Scientist: The target is a bacterial VapC family toxin from a type II toxin-antitoxin system: MDIVIDTSAVLAVLLNEASRNSILSNSKGMDLIAPISIDAEIGNAISSMFKRNRLVFDEALKVLSQYHLIPIRKTSLDLKESISLSKELNIYAYDAYMLYCCIKYNSPLLSLDTTLLNHAKNKGIKTIEV

The starting design is a 74-residue minibinder: MSLRDSIAEAFADADSEEAREFYEALVAELDAPEPDLEEIFAEYLSKSPSSPGYQILKRLWWDVIDYVIERRRQ

This is the structural model for those sequences.
């Protein structure tokens, strides 16, 4: 079964946050997918962490190395469909890429982002909350 | 459960040459003074999702991430 995993859930795993074990129980052994834009989101999140002094740079590079251990199949972006969804829901394009991926592959969203989860529910996308 | 126990379990039903090569590479790297599992994982993550190596990664990656985080020195 395919599960769309977003940036918030991936970071919770990598940074050993409280939701980590719940994400594991919902994702281990599953086919994890995400739009290719997740790589850019991970990069932005890591840079934000050392810019805000939440991590020293060497630790940030280790987080990136560990990200590469997660078997996530990256899907191409469908810009027209995603931008239409962005307009419909009044959301940023990066969130629309995630939600459209769920629609296209008929797959539930695994996320810690309550705003994104609410948009998913409004579109009839199944959600996995942790 | 130790990482070696998780590896044994993940490979328990694997009988392909690809799975044996992956197992041997992984065990050998874990014996190294500073294991570098990213390079080994990259090879099998590049394969088809239906491949034996990719299917094993789906069952194992959490335990490997836990191991890497635990061994991190600072």
């Amino acid at each position: 079964m395919d599960i769309v995993i977003d940036t918030s859930a991936v970071l919770a795993v990598l940074l050993n946050e409280a939701s980590r074990n719940s994400i594991l129980s919902n994702s281990k052994g599953m086919d994890l997918i995400a739009p290719i834009s997740i790589d850019a989101e991970i990069g932005n999140a890591i840079s934000s962490m050392f810019k805000r002094n939440r991590l020293v740079f060497d630790e940030a590079l280790k987080v990136l190395s560990q990200y590469h251990l997660i078997p996530i199949r990256k899907t191409s972006l469908d810009l027209k469909e995603s931008i239409s969804l962005s307009k419909e829901l009044n959301i940023y394009a990066y969130d629309a890429y995630m939600l459209y991926c769920c629609i296209k592959y008929n797959s539930p969203l695994l996320s810690l982002d309550t705003t994104l989860l609410n948009h998913a529910k409004n579109k009839g996308i199944k959600t996995i909350e942790v | 459960m130790s990482l070696r126990d998780s590896i044994a379990e993940a490979f328990a039903d694997a009988d392909s040459e690809e799975a044996r090569e992956f197992y041997e590479a992984l065990v050998a790297e874990l014996d190294a003074p500073e294991p570098d599992l990213e390079e080994i994982f990259a090879e099998y993550l590049s394969k088809s999702p239906s491949s034996p190596g990719y299917q094993i990664l789906k069952r194992l990656w959490w335990d490997v991430i836990d191991y890497v985080i635990e061994r991190r020195r600072q």

Where do they meet?

Colleague: The binder's third and fourth helices cover a hydrophobic patch including the target's L24, L69, I70 and P71, bordered by its polar R20, K28, D31, S65, Q66 and H68. Every structure and binding effect here is computed, not measured.

Scientist: With the starting design as the baseline, does Y54F+W61V help, hurt, or do neither?

Colleague: It is predicted to hurt. Y54 rests on the target's P71, and W61 spans its L32, I70 and P71. The variant has no reliable placement. Valine may leave that patch underfilled, but the edits aren't separated.

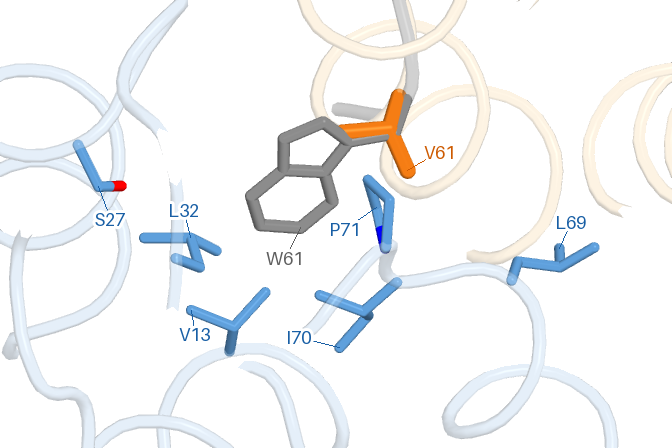
W61V near the target's L32, I70 and P71, with the old side chain gray, the new one orange and target residues blue. Dashes in these pictures mark polar contacts in a single prediction; the text goes by what most predictions agree on, which may be fewer bonds.

Scientist: How should R73W rank against the baseline?

Colleague: Below it in predicted binding. The binder's R73 has no lasting target contact, and the variant's position is uncertain, so contacts don't explain the loss.

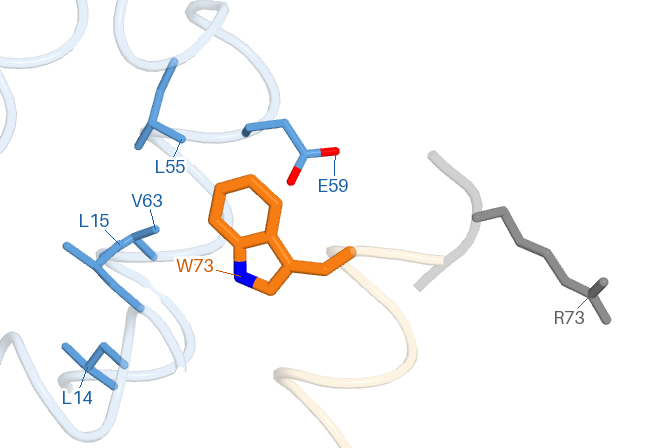
R73W laid onto the earlier design's pose, near the target's L14, L15 and V63.

Scientist: Does E38L make a better binder?

Colleague: No, a worse one in the predictions. E38 hydrogen-bonds to the target's S65 and H68 and touches its L69. Leucine can't make those bonds and may suit this polar edge poorly, though the variant's pose is unresolved.

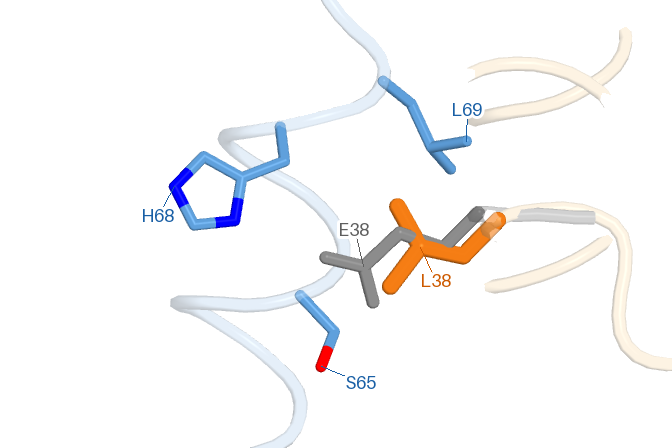
E38L beside the target's S65, H68 and L69.

Scientist: How would you rate I65A?

Colleague: It hurts predicted binding badly. I65 lies against the target's L69 and I70. No dependable pose emerges with alanine, which is probably too small to cover them.

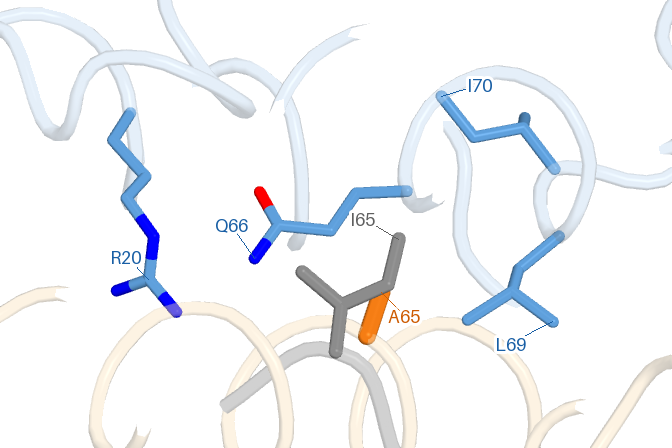
I65A near the target's Q66, L69 and I70.

Scientist: Where does F41W+Q74Y rank?

Colleague: About level with the baseline, as modelled. W41 keeps phenylalanine's contact with the target's L69 and adds a hydrogen bond to its backbone. Position 74 stays off the interface. Losing E38's bond to the target's H68 and D63's salt bridge to its K28 may offset the gain.

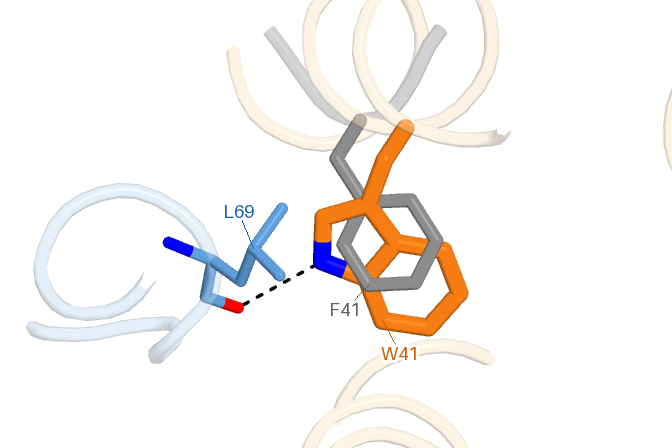
F41W beside the target's L69.

Scientist: Is L57F+R72E an improvement?

Colleague: No, it is predicted to be far worse, with no trustworthy pose. L57 only grazes the target's P71, while R72 lies along its K62. Reversing that charge near the target's E59 could be costly, but so could the bulkier ring at 57.

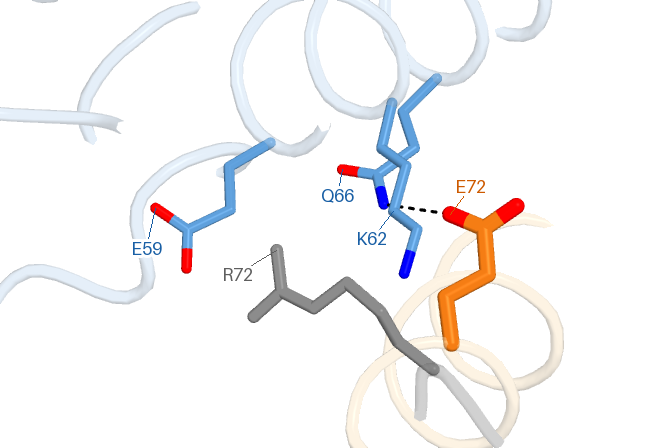
R72E near the target's E59, K62 and Q66.

Scientist: What's your rating for E38R+F41T?

Colleague: It hurts greatly in the predictions. It removes both the carboxylate bonding to the target's S65 and H68 and the ring covering its L69. Either could matter, and the new placement is unclear.

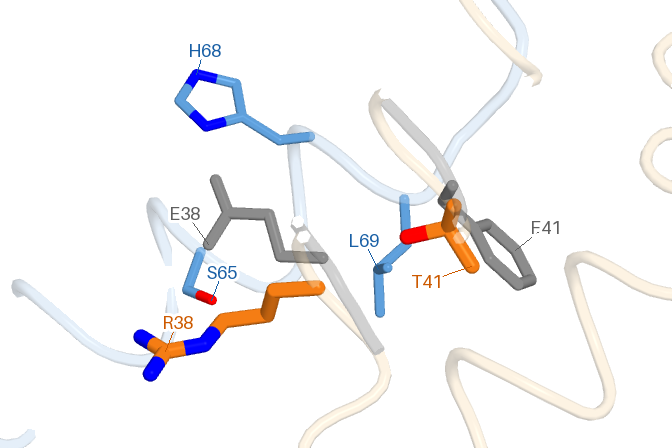
E38R+F41T laid onto the earlier design's pose, by the target's S65, H68 and L69.

Scientist: How does L37F compare with the baseline?

Colleague: Far above it in predicted binding, so it becomes the baseline. Both side chains merely brush the target's L69. Elsewhere, Y54 trades the target's P71 for a hydrogen bond to its D31, and L57 settles onto P71. The ring may adjust how the binder's helices sit, since direct contact doesn't explain the gain.

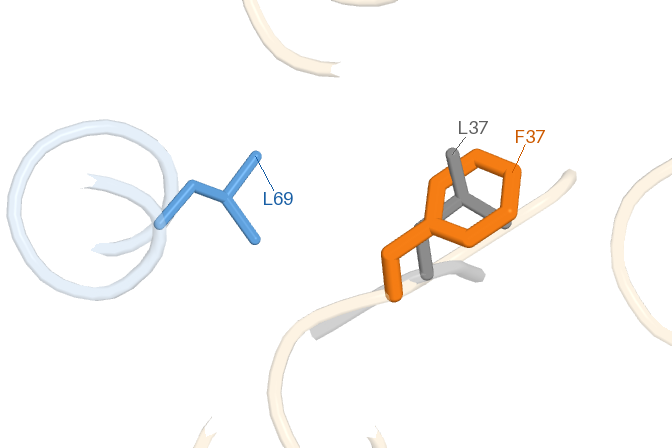
L37F near the target's L69.

Scientist: Does L45Q+I65V bind better?

Colleague: No, it's expected to be about the same. Q45 gives up leucine's contact with the target's I72, keeps P71 and hydrogen-bonds to the backbone of H68. V65 retains the target's L69 but loses Q66 and I70. The new bond may compensate for thinner packing.

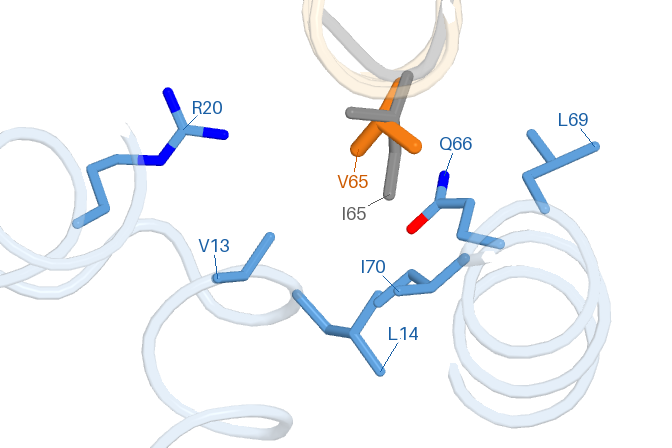
I65V near the target's Q66, L69 and I70.

Scientist: Does R59F+I65T help or hurt?

Colleague: It hurts predicted binding severely. F59 leans on the target's K28 and G29, which arginine scarcely reached. T65 loses isoleucine's close fit against the target's Q66, L69 and I70. Threonine is about valine's size, so its polarity is a plausible cause, though F59 may contribute.

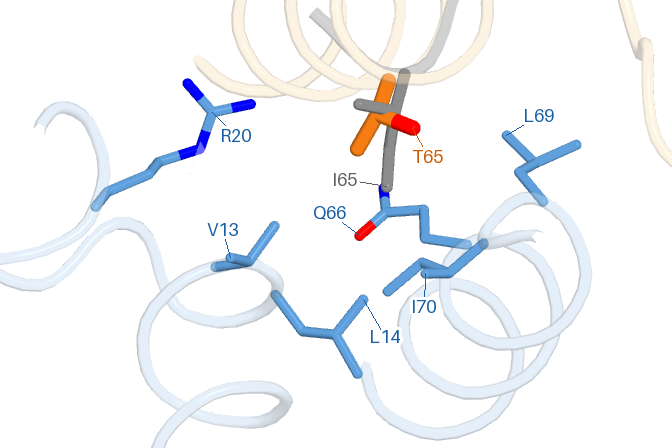
I65T near the target's Q66, L69 and I70.

Scientist: Where would you place E21R?

Colleague: Below the baseline, as computed. Neither side chain at this second-helix position holds any target contact. Y54, L57 and W61 lose their contacts with the target's D31, P71 and L32, respectively, so any effect looks indirect.

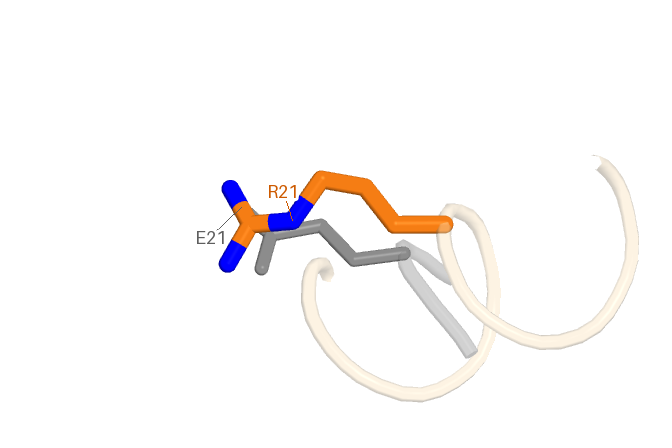
E21R, with no target residue close enough to draw.

Scientist: Does E38P+I69L improve the binder?

Colleague: No, the prediction is much worse. P38 touches the target's S65 and L69 but loses glutamate's hydrogen bonds, and proline might disturb the helix. The binder's position 69 only skims the target around L14 either way. The edits can't be judged separately.

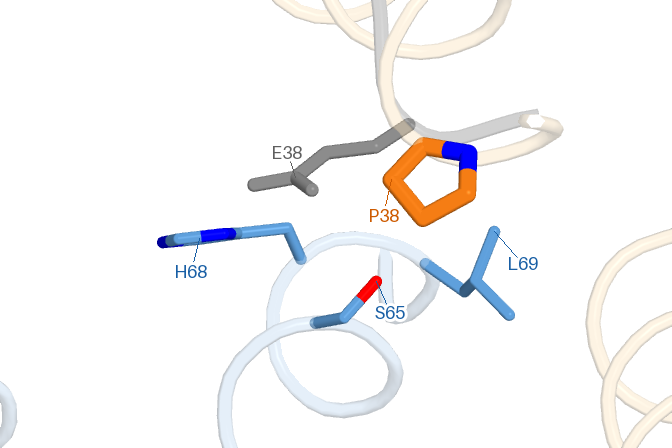
E38P beside the target's S65, H68 and L69.

Scientist: How do you rate F41Y?

Colleague: It is predicted to hurt a great deal. The ring still meets the target's L69, while Y54 loses its bond to the target's D31. Tryptophan was tolerated on the earlier baseline, so an unpartnered hydroxyl seems a likelier problem than size.

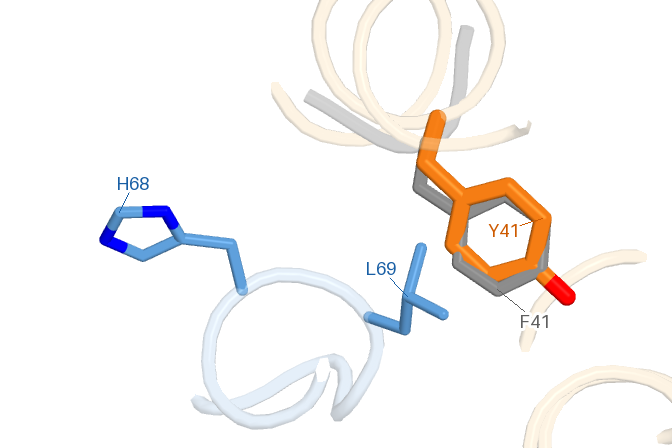
F41Y beside the target's H68 and L69.

Scientist: And where does D63E rank?

Colleague: Below the baseline in the modelling. The longer side chain keeps the charge but loses the salt bridge to the target's K28, and W62 slips off its V13 and R20. That bridge also disappeared in the level F41W+Q74Y variant, so it is probably not the whole explanation.

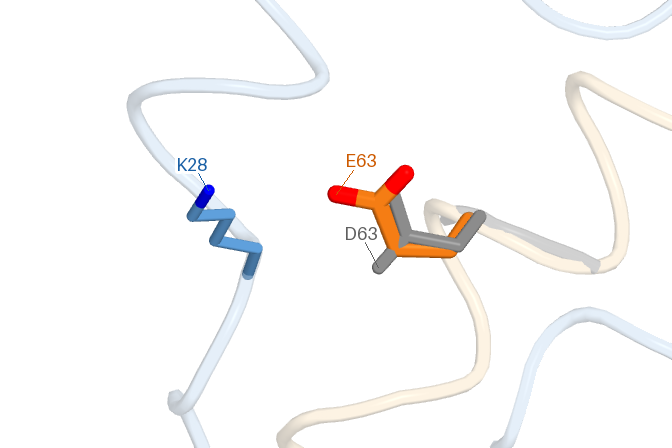
D63E near the target's K28.

Scientist: Is L57M+W62L+I69Y a better binder?

Colleague: No, a far worse one by prediction. M57 loosens from the target's P71. W62 touched the target's V13, R20, I23, L24 and K28 and hydrogen-bonded to S27, whereas leucine keeps only L24. Y69 gains a bond to the target's N16, but K58 loses its backbone bond to G29. No single edit can be blamed.

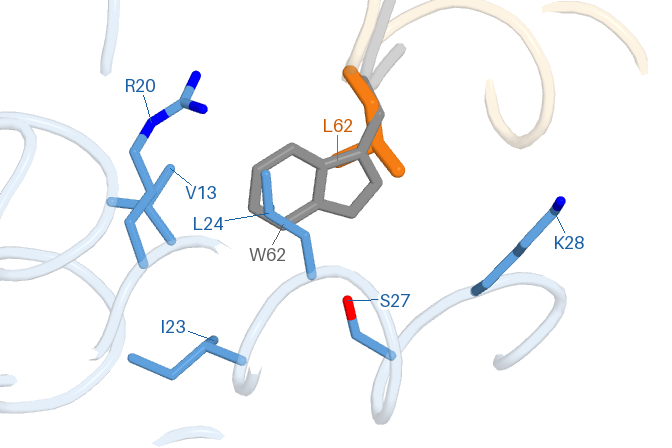
W62L near the target's I23, L24, S27 and K28.

Scientist: Rate W62I+I65L for me.

Colleague: It helps predicted binding and becomes the baseline. I62 keeps just the target's L24 and K28, and L65 keeps Q66 and L69 without I70. W61 moves from the target's L32 to L24, and K58 gains contact with M30 and D31. The pair may let the helix seat differently, so the large ring at 62 appears dispensable.

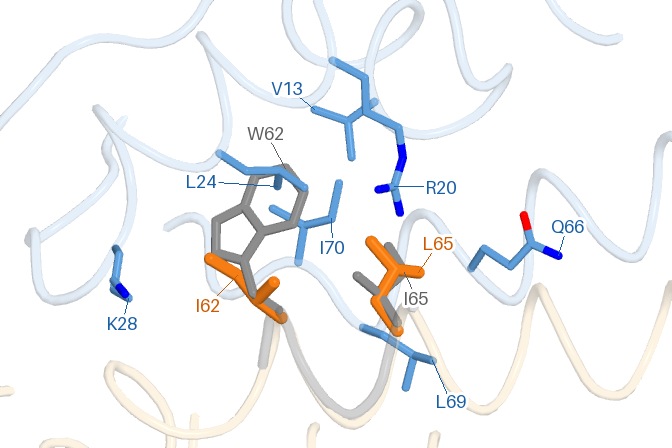
I65L and W62I near the target's L24, K28, Q66 and L69.

Scientist: How does E21R+Y54W+V68S rank?

Colleague: Above the baseline in the predictions, and all these edits carry forward. W54 lies across the target's P71, I72 and R73, where tyrosine made only glancing contact. S68 trades valine's contact with the target's L69 for hydrogen bonds to Q66. The binder's R72 now bonds to the target's Q66 and L14 backbone. R21 remains off the interface and hurt alone, so the other edits are likelier sources of the gain.

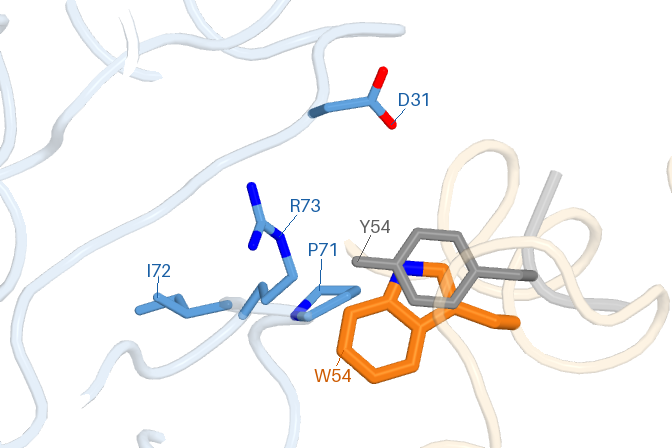
Y54W beside the target's P71, I72 and R73.

Scientist: Does E38A+W54Y+I62P make a better binder?

Colleague: No, it's predicted to be about the same, so the baseline stays. A38 loses the bonds to the target's S65 and H68. Y54 swaps tryptophan's broad contact for a bond to the target's D31, and P62 keeps K28 but loses L24. L57 regains the target's P71 and K58 its backbone bond to G29, perhaps balancing those losses.

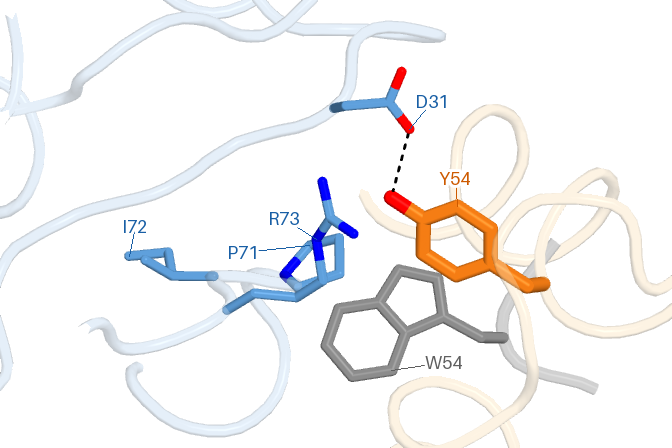
W54Y near the target's D31, P71, I72 and R73.

Scientist: Which design is best overall?

Colleague: The one carrying E21R+L37F+Y54W+W62I+I65L+V68S, with a confidently modelled interface and far better predicted binding than the start: MSLRDSIAEAFADADSEEARRFYEALVAELDAPEPDFEEIFAEYLSKSPSSPGWQILKRLWIDVLDYSIERRRQ

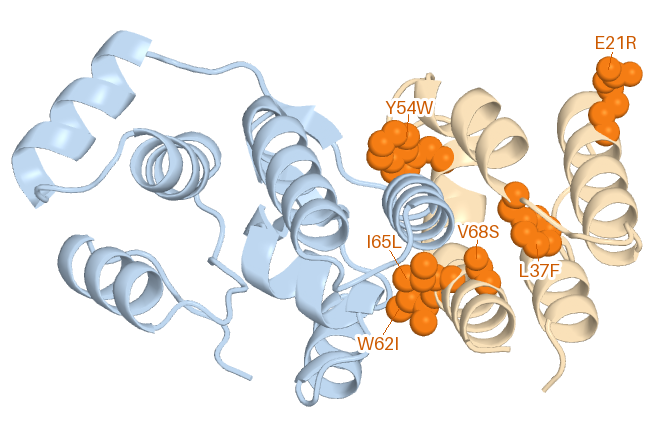
The final complex, with the target pale blue, the binder pale orange and side chains that differ from the start as orange spheres.

Scientist: What does this target want from a binder?

Colleague: The predictions favor a hydrophobic center: F41 against the target's L69, W61 across its L24, I70 and P71, and W54 along its P71 to R73, although tyrosine can serve at 54. Phenylalanine at binder position 37 gives the clearest single gain despite little direct contact. Isoleucine at 62 and leucine at 65 are favored as a pair.

Around that center, they favor polar partners: E38 for the target's S65 and H68, K58 for its D31, D66 for its R20, and S68 and R72 for its Q66. K58 and D66 are never varied, and E38 can go when other edits accompany it.

They disfavor leucine at binder position 38, tyrosine at 41, glutamate at 63, alanine at 65 and tryptophan at 73. Threonine at 65, valine at 61 and glutamate at 72 are also suspect, though each appears only alongside another edit.